Minibinder substitutions against the pesticidal crystal protein Cry22Aa Ig-like domain-containing protein

The target is the pesticidal crystal protein Cry22Aa Ig-like domain-containing protein.

Target sequence: MKTLLLTKNHWSIIFILSITLMMTFFSCKKDNSGDGISPEILLLGANPLNWAKDIAYEDPGAIAYDVTENGDTLDLTASIVISGNVDVTSAGDYSVSYNVTDAGGLSAEEKVRKVIVVIGK

Starting binder sequence: NPKRRATRAAVRQFVAAAQQLEQLSPEEIREVLAALSKENRERLYRLAKEFGPKYKRFREFGEFLIRVIEELQ

Predicted structure:
Amino acid sequence: MKTLLLTKNHWSIIFILSITLMMTFFSCKKDNSGDGISPEILLLGANPLNWAKDIAYEDPGAIAYDVTENGDTLDLTASIVISGNVDVTSAGDYSVSYNVTDAGGLSAEEKVRKVIVVIGK
Amino acid sequence: NPKRRATRAAVRQFVAAAQQLEQLSPEEIREVLAALSKENRERLYRLAKEFGPKYKRFREFGEFLIRVIEELQ
Repeated sequence: MKTLLLTKNHWSIIFILSITLMMTFFSCKKDNSGDGISPEILLLGANPLNWAKDIAYEDPGAIAYDVTENGDTLDLTASIVISGNVDVTSAGDYSVSYNVTDAGGLSAEEKVRKVIVVIGK
Repeated sequence: NPKRRATRAAVRQFVAAAQQLEQLSPEEIREVLAALSKENRERLYRLAKEFGPKYKRFREFGEFLIRVIEELQ
């Protein structure tokens, strides 16, 4: 008897994960690192992010990286500049911005997290 | 540069897959990985081996994924 009524929809996760692993995206990108590829920022955690009112804000973070001509990665995570203000005492929508510039002076496309401070119930 | 684009795609794949799986308990992760096709499980294995160690954020979780996949093979 397979009454696997878990609170999570594992079937959907299997499907989405399969699509993620089967897809290869070769998007056109512009950059100035000699071969046209700028660094990239990947946000971690939810976006938009719901945050309980009156809880000190802790950003989920991001990673950043550059890719050399040989296809190796260079970790730029420590160079990310995070800006913006989340007033946890006031319910509403806030923006947190993430920017990084590599050693060659190329900047990643800015990433923005929408933080929604909500009254917890 | 095709090598750069391929690497960017692979990093995006790894991070997306890892974050999808981090939402689950260890037992649920084992069930999900067992239900993947062999090809997709092998793809995830290669991504975890290459990129898990490169990011402190995913090092421990990447090692967990590798262990589970090796047990399923």

All structures and binding outcomes here are computed predictions, with no experimental measurements behind them.

Trial 1. A35R+R57F leaves predicted binding about level with the starting design, which remains the running best. In binder helix 2, Arg35 contacts target Ile14 as alanine does. At binder loop position 57, phenylalanine gives up arginine's contact with target Leu44, while binder Arg8 gains a salt bridge to target Glu40. These changes may offset each other.

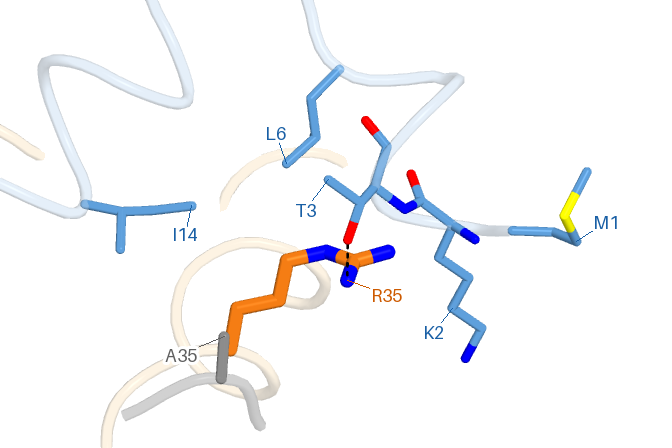
A35R is shown with the old side chain in gray, the new one in orange and target residues, including Leu6 and Ile14, in blue. In every panel, a dashed line is a polar contact in that particular model; the discussion ignores those that don't recur across predictions.

Trial 2. R8Y gives a predicted loss. In binder helix 1, tyrosine keeps arginine's hydrogen bond to the target Ser38 backbone and its contact with target Tyr65, and also reaches target Glu40 and Val67. The broader contact brings no net benefit, suggesting that positive charge near the acidic Glu40 matters more.

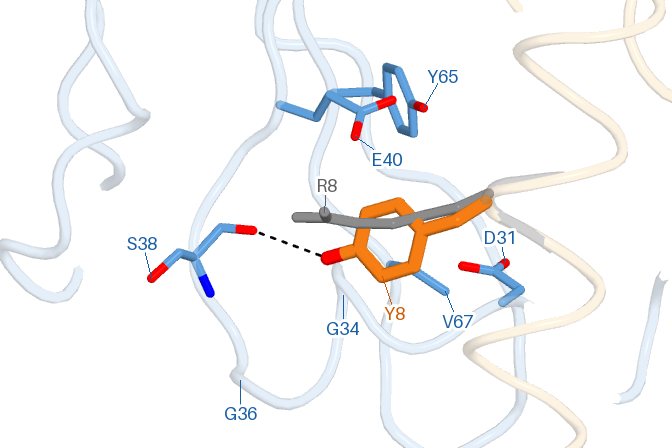
R8Y is shown beside target Ser38, Glu40, Tyr65 and Val67.

Trial 3. V11I makes no appreciable predicted difference. The larger side chain in binder helix 1 still meets target Tyr65 and adds target Thr73, while binder Arg4 loses contact with target Thr68. The extra carbon appears to fit without helping.

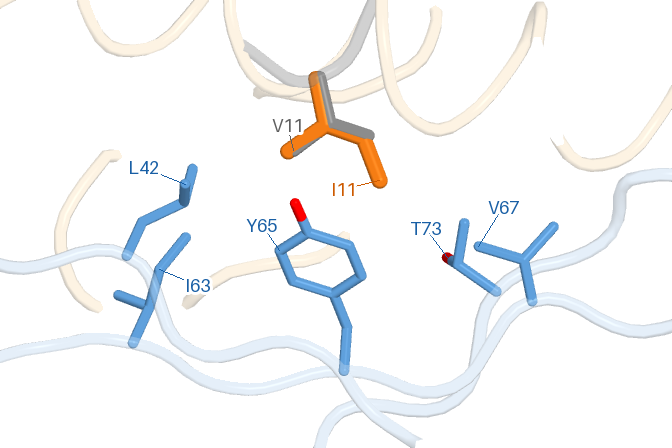
V11I is shown with target Tyr65, Val67 and Thr73.

Trial 4. V11A+A16I produces a large predicted loss. In binder helix 1, Ala11 still touches target Tyr65, and Ile16 rests against target Thr20, which alanine only grazes. Binder Gln20 loses its hydrogen bond to that threonine, and binder Gln20 and Leu36 both leave target Leu17. Thinner packing at position 11 or crowding at 16 could be responsible.

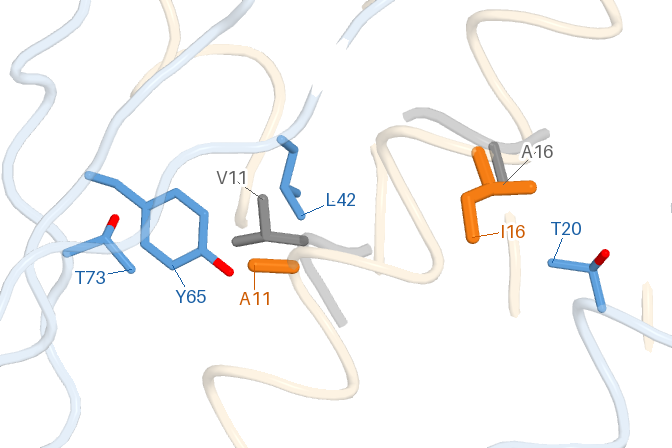
V11A+A16I is shown with target Thr20, Leu42 and Tyr65.

Trial 5. R5K+L24F yields a predicted gain and becomes the running best. In binder helix 1, Lys5 contacts target Asp31 and hydrogen-bonds to its backbone, whereas arginine has no stable partner. Phe24, in a binder loop, lies against target Ile13 as leucine does. The gain cannot be assigned to either substitution alone.

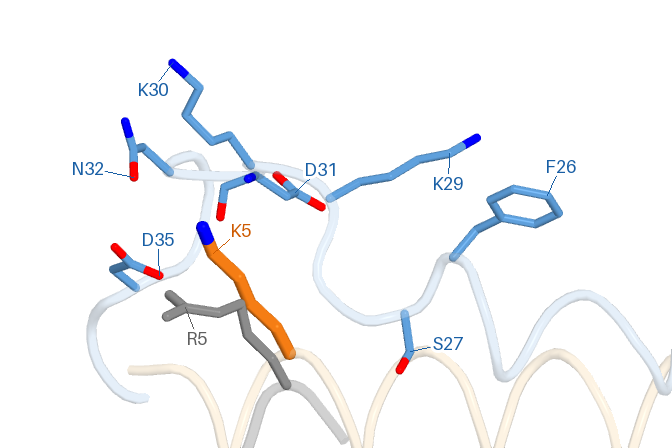
R5K is shown near target Lys29, Asp31 and Asp35.

Trial 6. K5R is predicted to be neutral, so the running best keeps Lys5. Restoring arginine removes the contact and hydrogen bond with target Asp31. That interaction therefore seems dispensable, at least with binder Phe24 present.

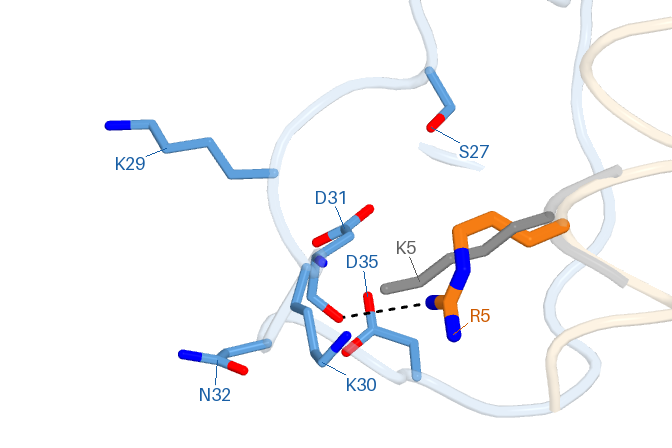
K5R is shown near target Asp31, Asn32 and Asp35.

Trial 7. E31R+E39M brings a large predicted loss. Binder Glu31 in helix 2 and Glu39 in helix 3 only brush target His10 and Phe25, respectively. The variant cannot be placed reliably on the target, so contacts do not explain the result. The shift toward positive charge is one possible cause.

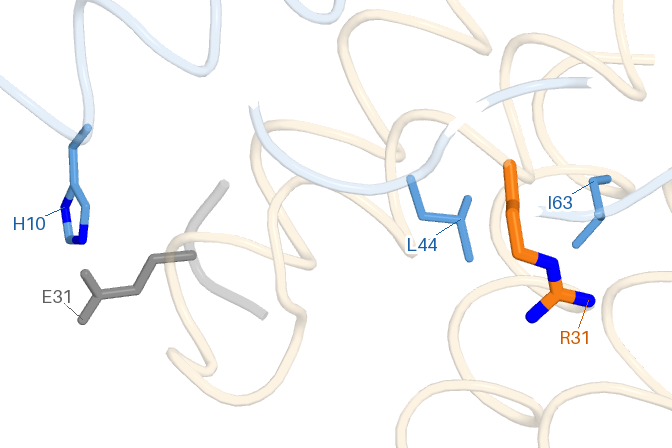
E31R is shown near target His10, with the variant superimposed on the earlier design's pose.

Trial 8. With F24L, predicted binding is essentially unchanged, and the running best keeps Phe24. Both side chains meet target Ile13, and binder Gln13 adds a contact with target Thr20. Together with trial 6, this suggests that either substitution from trial 5 can be undone while the other remains.

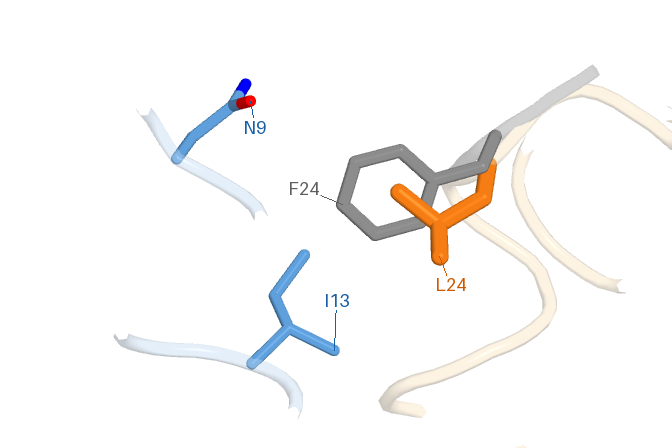
F24L is shown with target Asn9 and Ile13.

Trial 9. K5R+Q20L gives neither a predicted gain nor a loss. Binder position 5 again releases target Asp31. In binder helix 1, Leu20 trades glutamine's target Ile13 contact and Thr20 hydrogen bond for packing against target Leu17, Thr20 and Leu21. The binder shifts, and its Arg12 forms a salt bridge with target Asp31, possibly compensating.

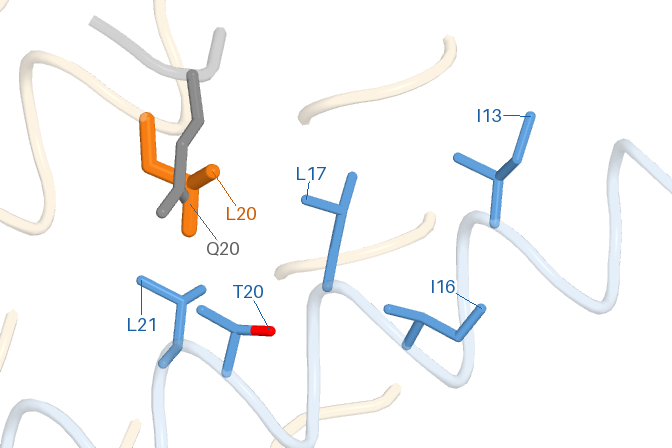
Q20L is shown among target Ile13, Leu17, Thr20 and Leu21.

Trial 10. Q13A has little predicted effect. Gln13, in binder helix 1, hydrogen-bonds to the backbone of target Thr20 and Leu21, whereas alanine only skims target Thr20 and Thr24. Those bonds apparently contribute little, perhaps because water can satisfy the same groups.

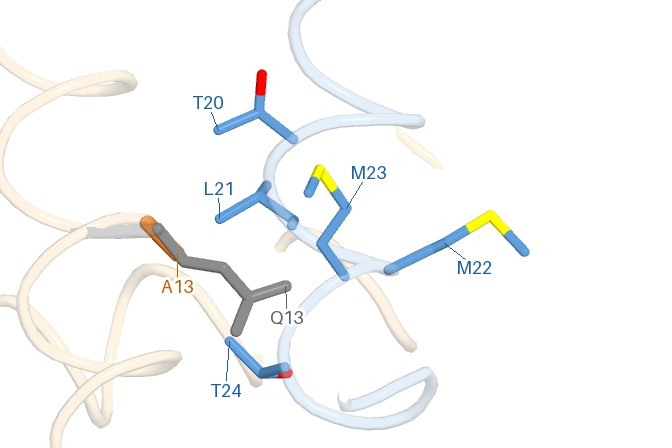
Q13A is shown with target Thr20, Leu21 and Thr24.

Trial 11. R8M+A17M results in a large predicted loss. Binder Met8 contacts target Glu40, Tyr65 and Val67 but lacks arginine's charge and its hydrogen bond to target Ser38. Further along helix 1, binder Met17 turns a faint contact with target Thr20 into a firm one, and binder Gln20 loses its bond to that residue. The result fits a preference for Arg8, although either substitution could contribute.

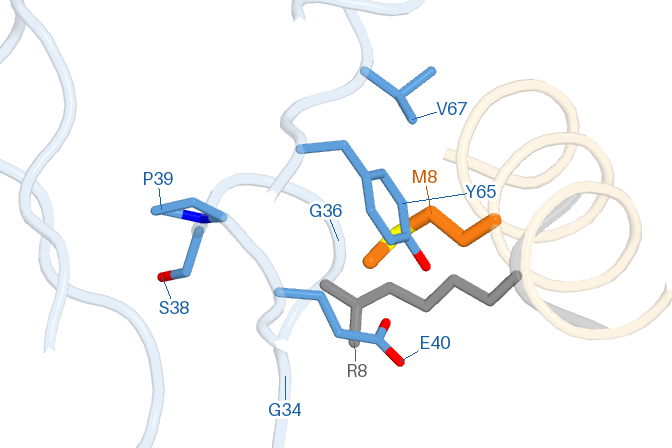
R8M is shown beside target Ser38, Glu40, Tyr65 and Val67.

Trial 12. L21T+K56T leads to a predicted loss. In binder helix 1, Thr21 lacks leucine's contact with target Leu17, and binder loop residue Thr56 loses lysine's marginal contact with target Asp75. The binder shifts, and its Gln13 and Gln20 lose hydrogen bonds. Reduced hydrophobic packing at binder position 21 is a plausible cause, though not an isolated one.

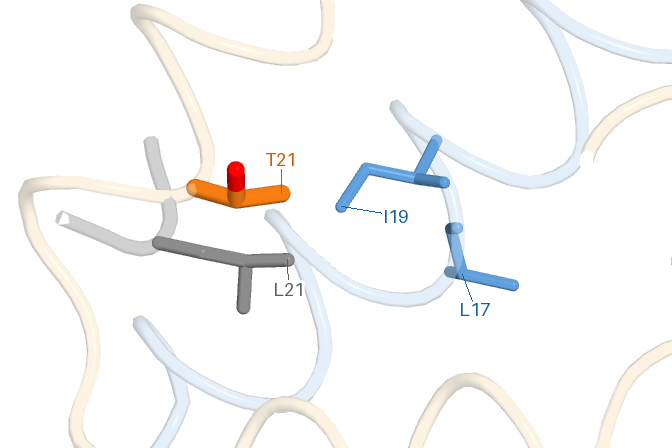
L21T is shown with target Leu17 and Ile19.

Trial 13. Y55V gives a predicted gain and joins R5K+L24F in the running best. In this binder loop, tyrosine contacts target Ile63, Tyr65 and Asp75, while valine keeps only Ile63. Salt bridges appear from binder Lys54 to target Asp72 and from binder Arg8 to target Glu40. The smaller side chain may let the binder settle so that these charges pair.

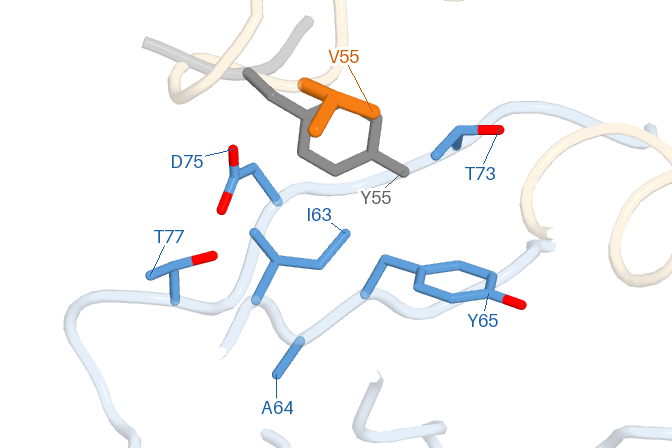
Y55V is shown with target Ile63, Tyr65 and Asp75.

Trial 14. For L36Q+V55R, the predicted loss is large. Binder loop residue 36 moves from target Leu17 to target Leu21, and binder Arg55 makes only glancing contacts where valine sits against target Ile63. Both substitutions put polar groups beside hydrophobic target residues, which probably costs packing, but their effects cannot be separated.

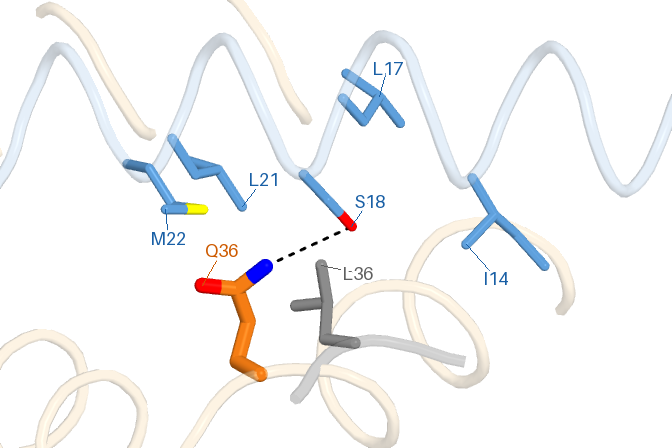
L36Q is shown among target Ile14, Leu17 and Leu21.

Trial 15. E28M leaves predicted binding about the same. In binder helix 2, methionine keeps glutamate's contact with target His10 and extends to target Ile13 and Ile14. Binder Gln13 switches its hydrogen bonding from the backbone of target Thr20 and Leu21 to that of Phe25. The added hydrophobic contact brings no evident advantage.

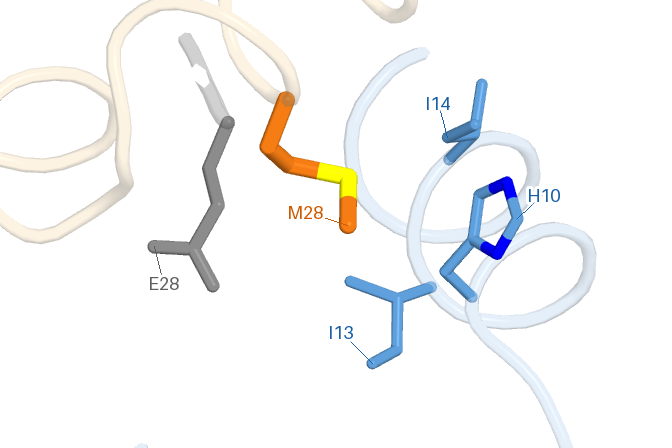
E28M is shown with target His10, Ile13 and Ile14.

Trial 16. N40Q is predicted to roughly match the running best and is not carried forward. In binder helix 3, the longer amide leaves target Leu21 for Met22, Phe25 and Phe26, and binder Gln13 again turns to target Phe25. This stretch of the target seems to allow alternative arrangements.

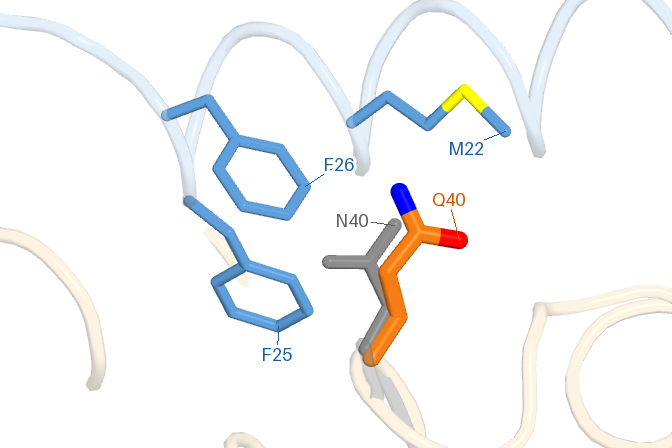
N40Q is shown with target Met22, Phe25 and Phe26, the old binder superimposed on the new pose.

Trial 17. R8H+E27L registers a predicted loss. Binder His8 hydrogen-bonds to target Gly36 and Glu40, but arginine's salt bridge and its bond to target Ser38 disappear, and the binder shifts. Position 27, in binder helix 2, has no lasting target contact before or after. Shorter, mostly uncharged histidine is thus the likelier cause, though an indirect effect of E27L remains possible.

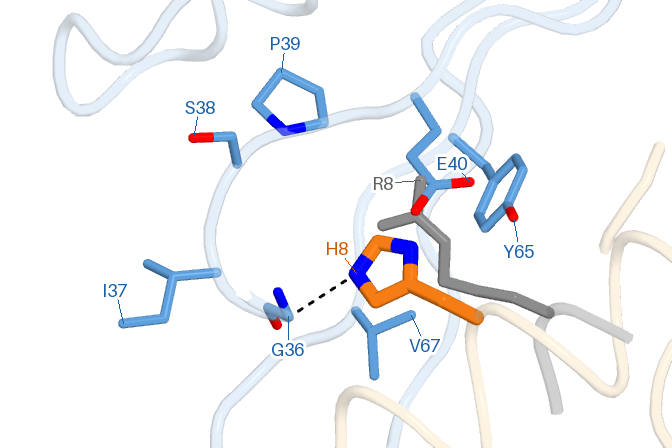
R8H is shown beside target Gly36, Ser38, Glu40 and Tyr65.

Trial 18. R8T+R12H shows a large predicted loss. Binder Thr8 scarcely reaches the target, losing arginine's bonds to the backbone of target Gly36 and Ser38. One helical turn away, binder His12 still contacts target Leu42 and hydrogen-bonds to target Glu40 and Tyr65. Both salt bridges to Glu40 are gone, and hydrogen bonds appear to be poor replacements.

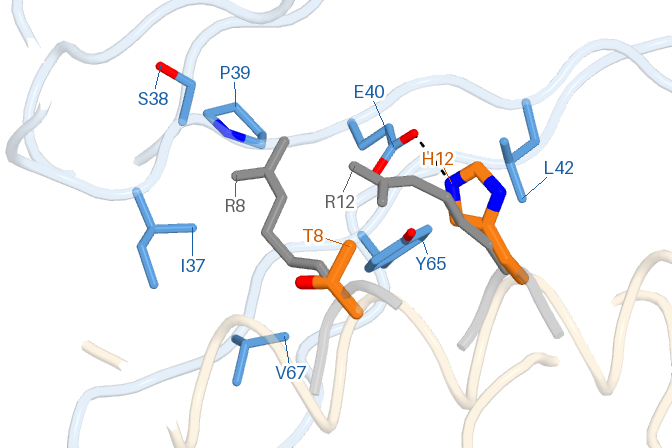
R8T+R12H is shown with target Ser38, Glu40, Leu42 and Tyr65.

The overall best design is that of trial 13, carrying R5K+L24F+Y55V. It shows a large predicted gain over the start, and its interface is modelled with confidence.

Final binder sequence: NPKRKATRAAVRQFVAAAQQLEQFSPEEIREVLAALSKENRERLYRLAKEFGPKVKRFREFGEFLIRVIEELQ

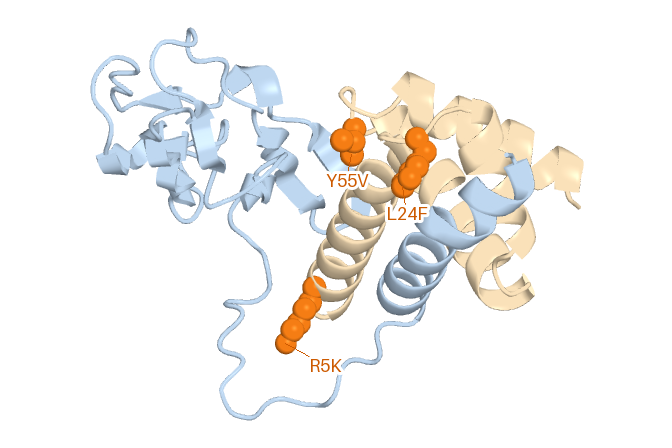
The final complex is shown with the target in pale blue, the binder in pale orange and the R5K+L24F+Y55V side chains as orange spheres.

The predictions favor a binder that combines positive charge at target Glu40 with hydrophobic cover of the target's strands and helix. Binder Arg8 and Arg12 supply the charge, and Arg8 also hydrogen-bonds to the backbone of the adjoining target loop. Arginine at position 8 has the strongest support, since every variant replacing it gives a predicted loss.

Against target Leu42, Leu44, Ile63 and Tyr65, the models place hydrophobic binder Val11, Val15, Val55 and Phe58, of which positions 15 and 58 are untested. Valine or isoleucine suits position 11, and compact valine is favored over tyrosine at 55. Target helix residues Ile13, Ile14, Leu17 and Leu21 are likewise met by hydrophobic binder Leu21, Phe24 (or leucine), Val32, Leu36 and Leu44. Binder positions 5, 13, 20, 28 and 40 tolerate the alternatives tried.

On evidence from paired substitutions only, the predictions argue against polar side chains at binder positions 21, 36 and 55, added bulk at 16 and 17, and E31R+E39M. They favor matching charge and side-chain size to each patch of the target over simply adding contacts.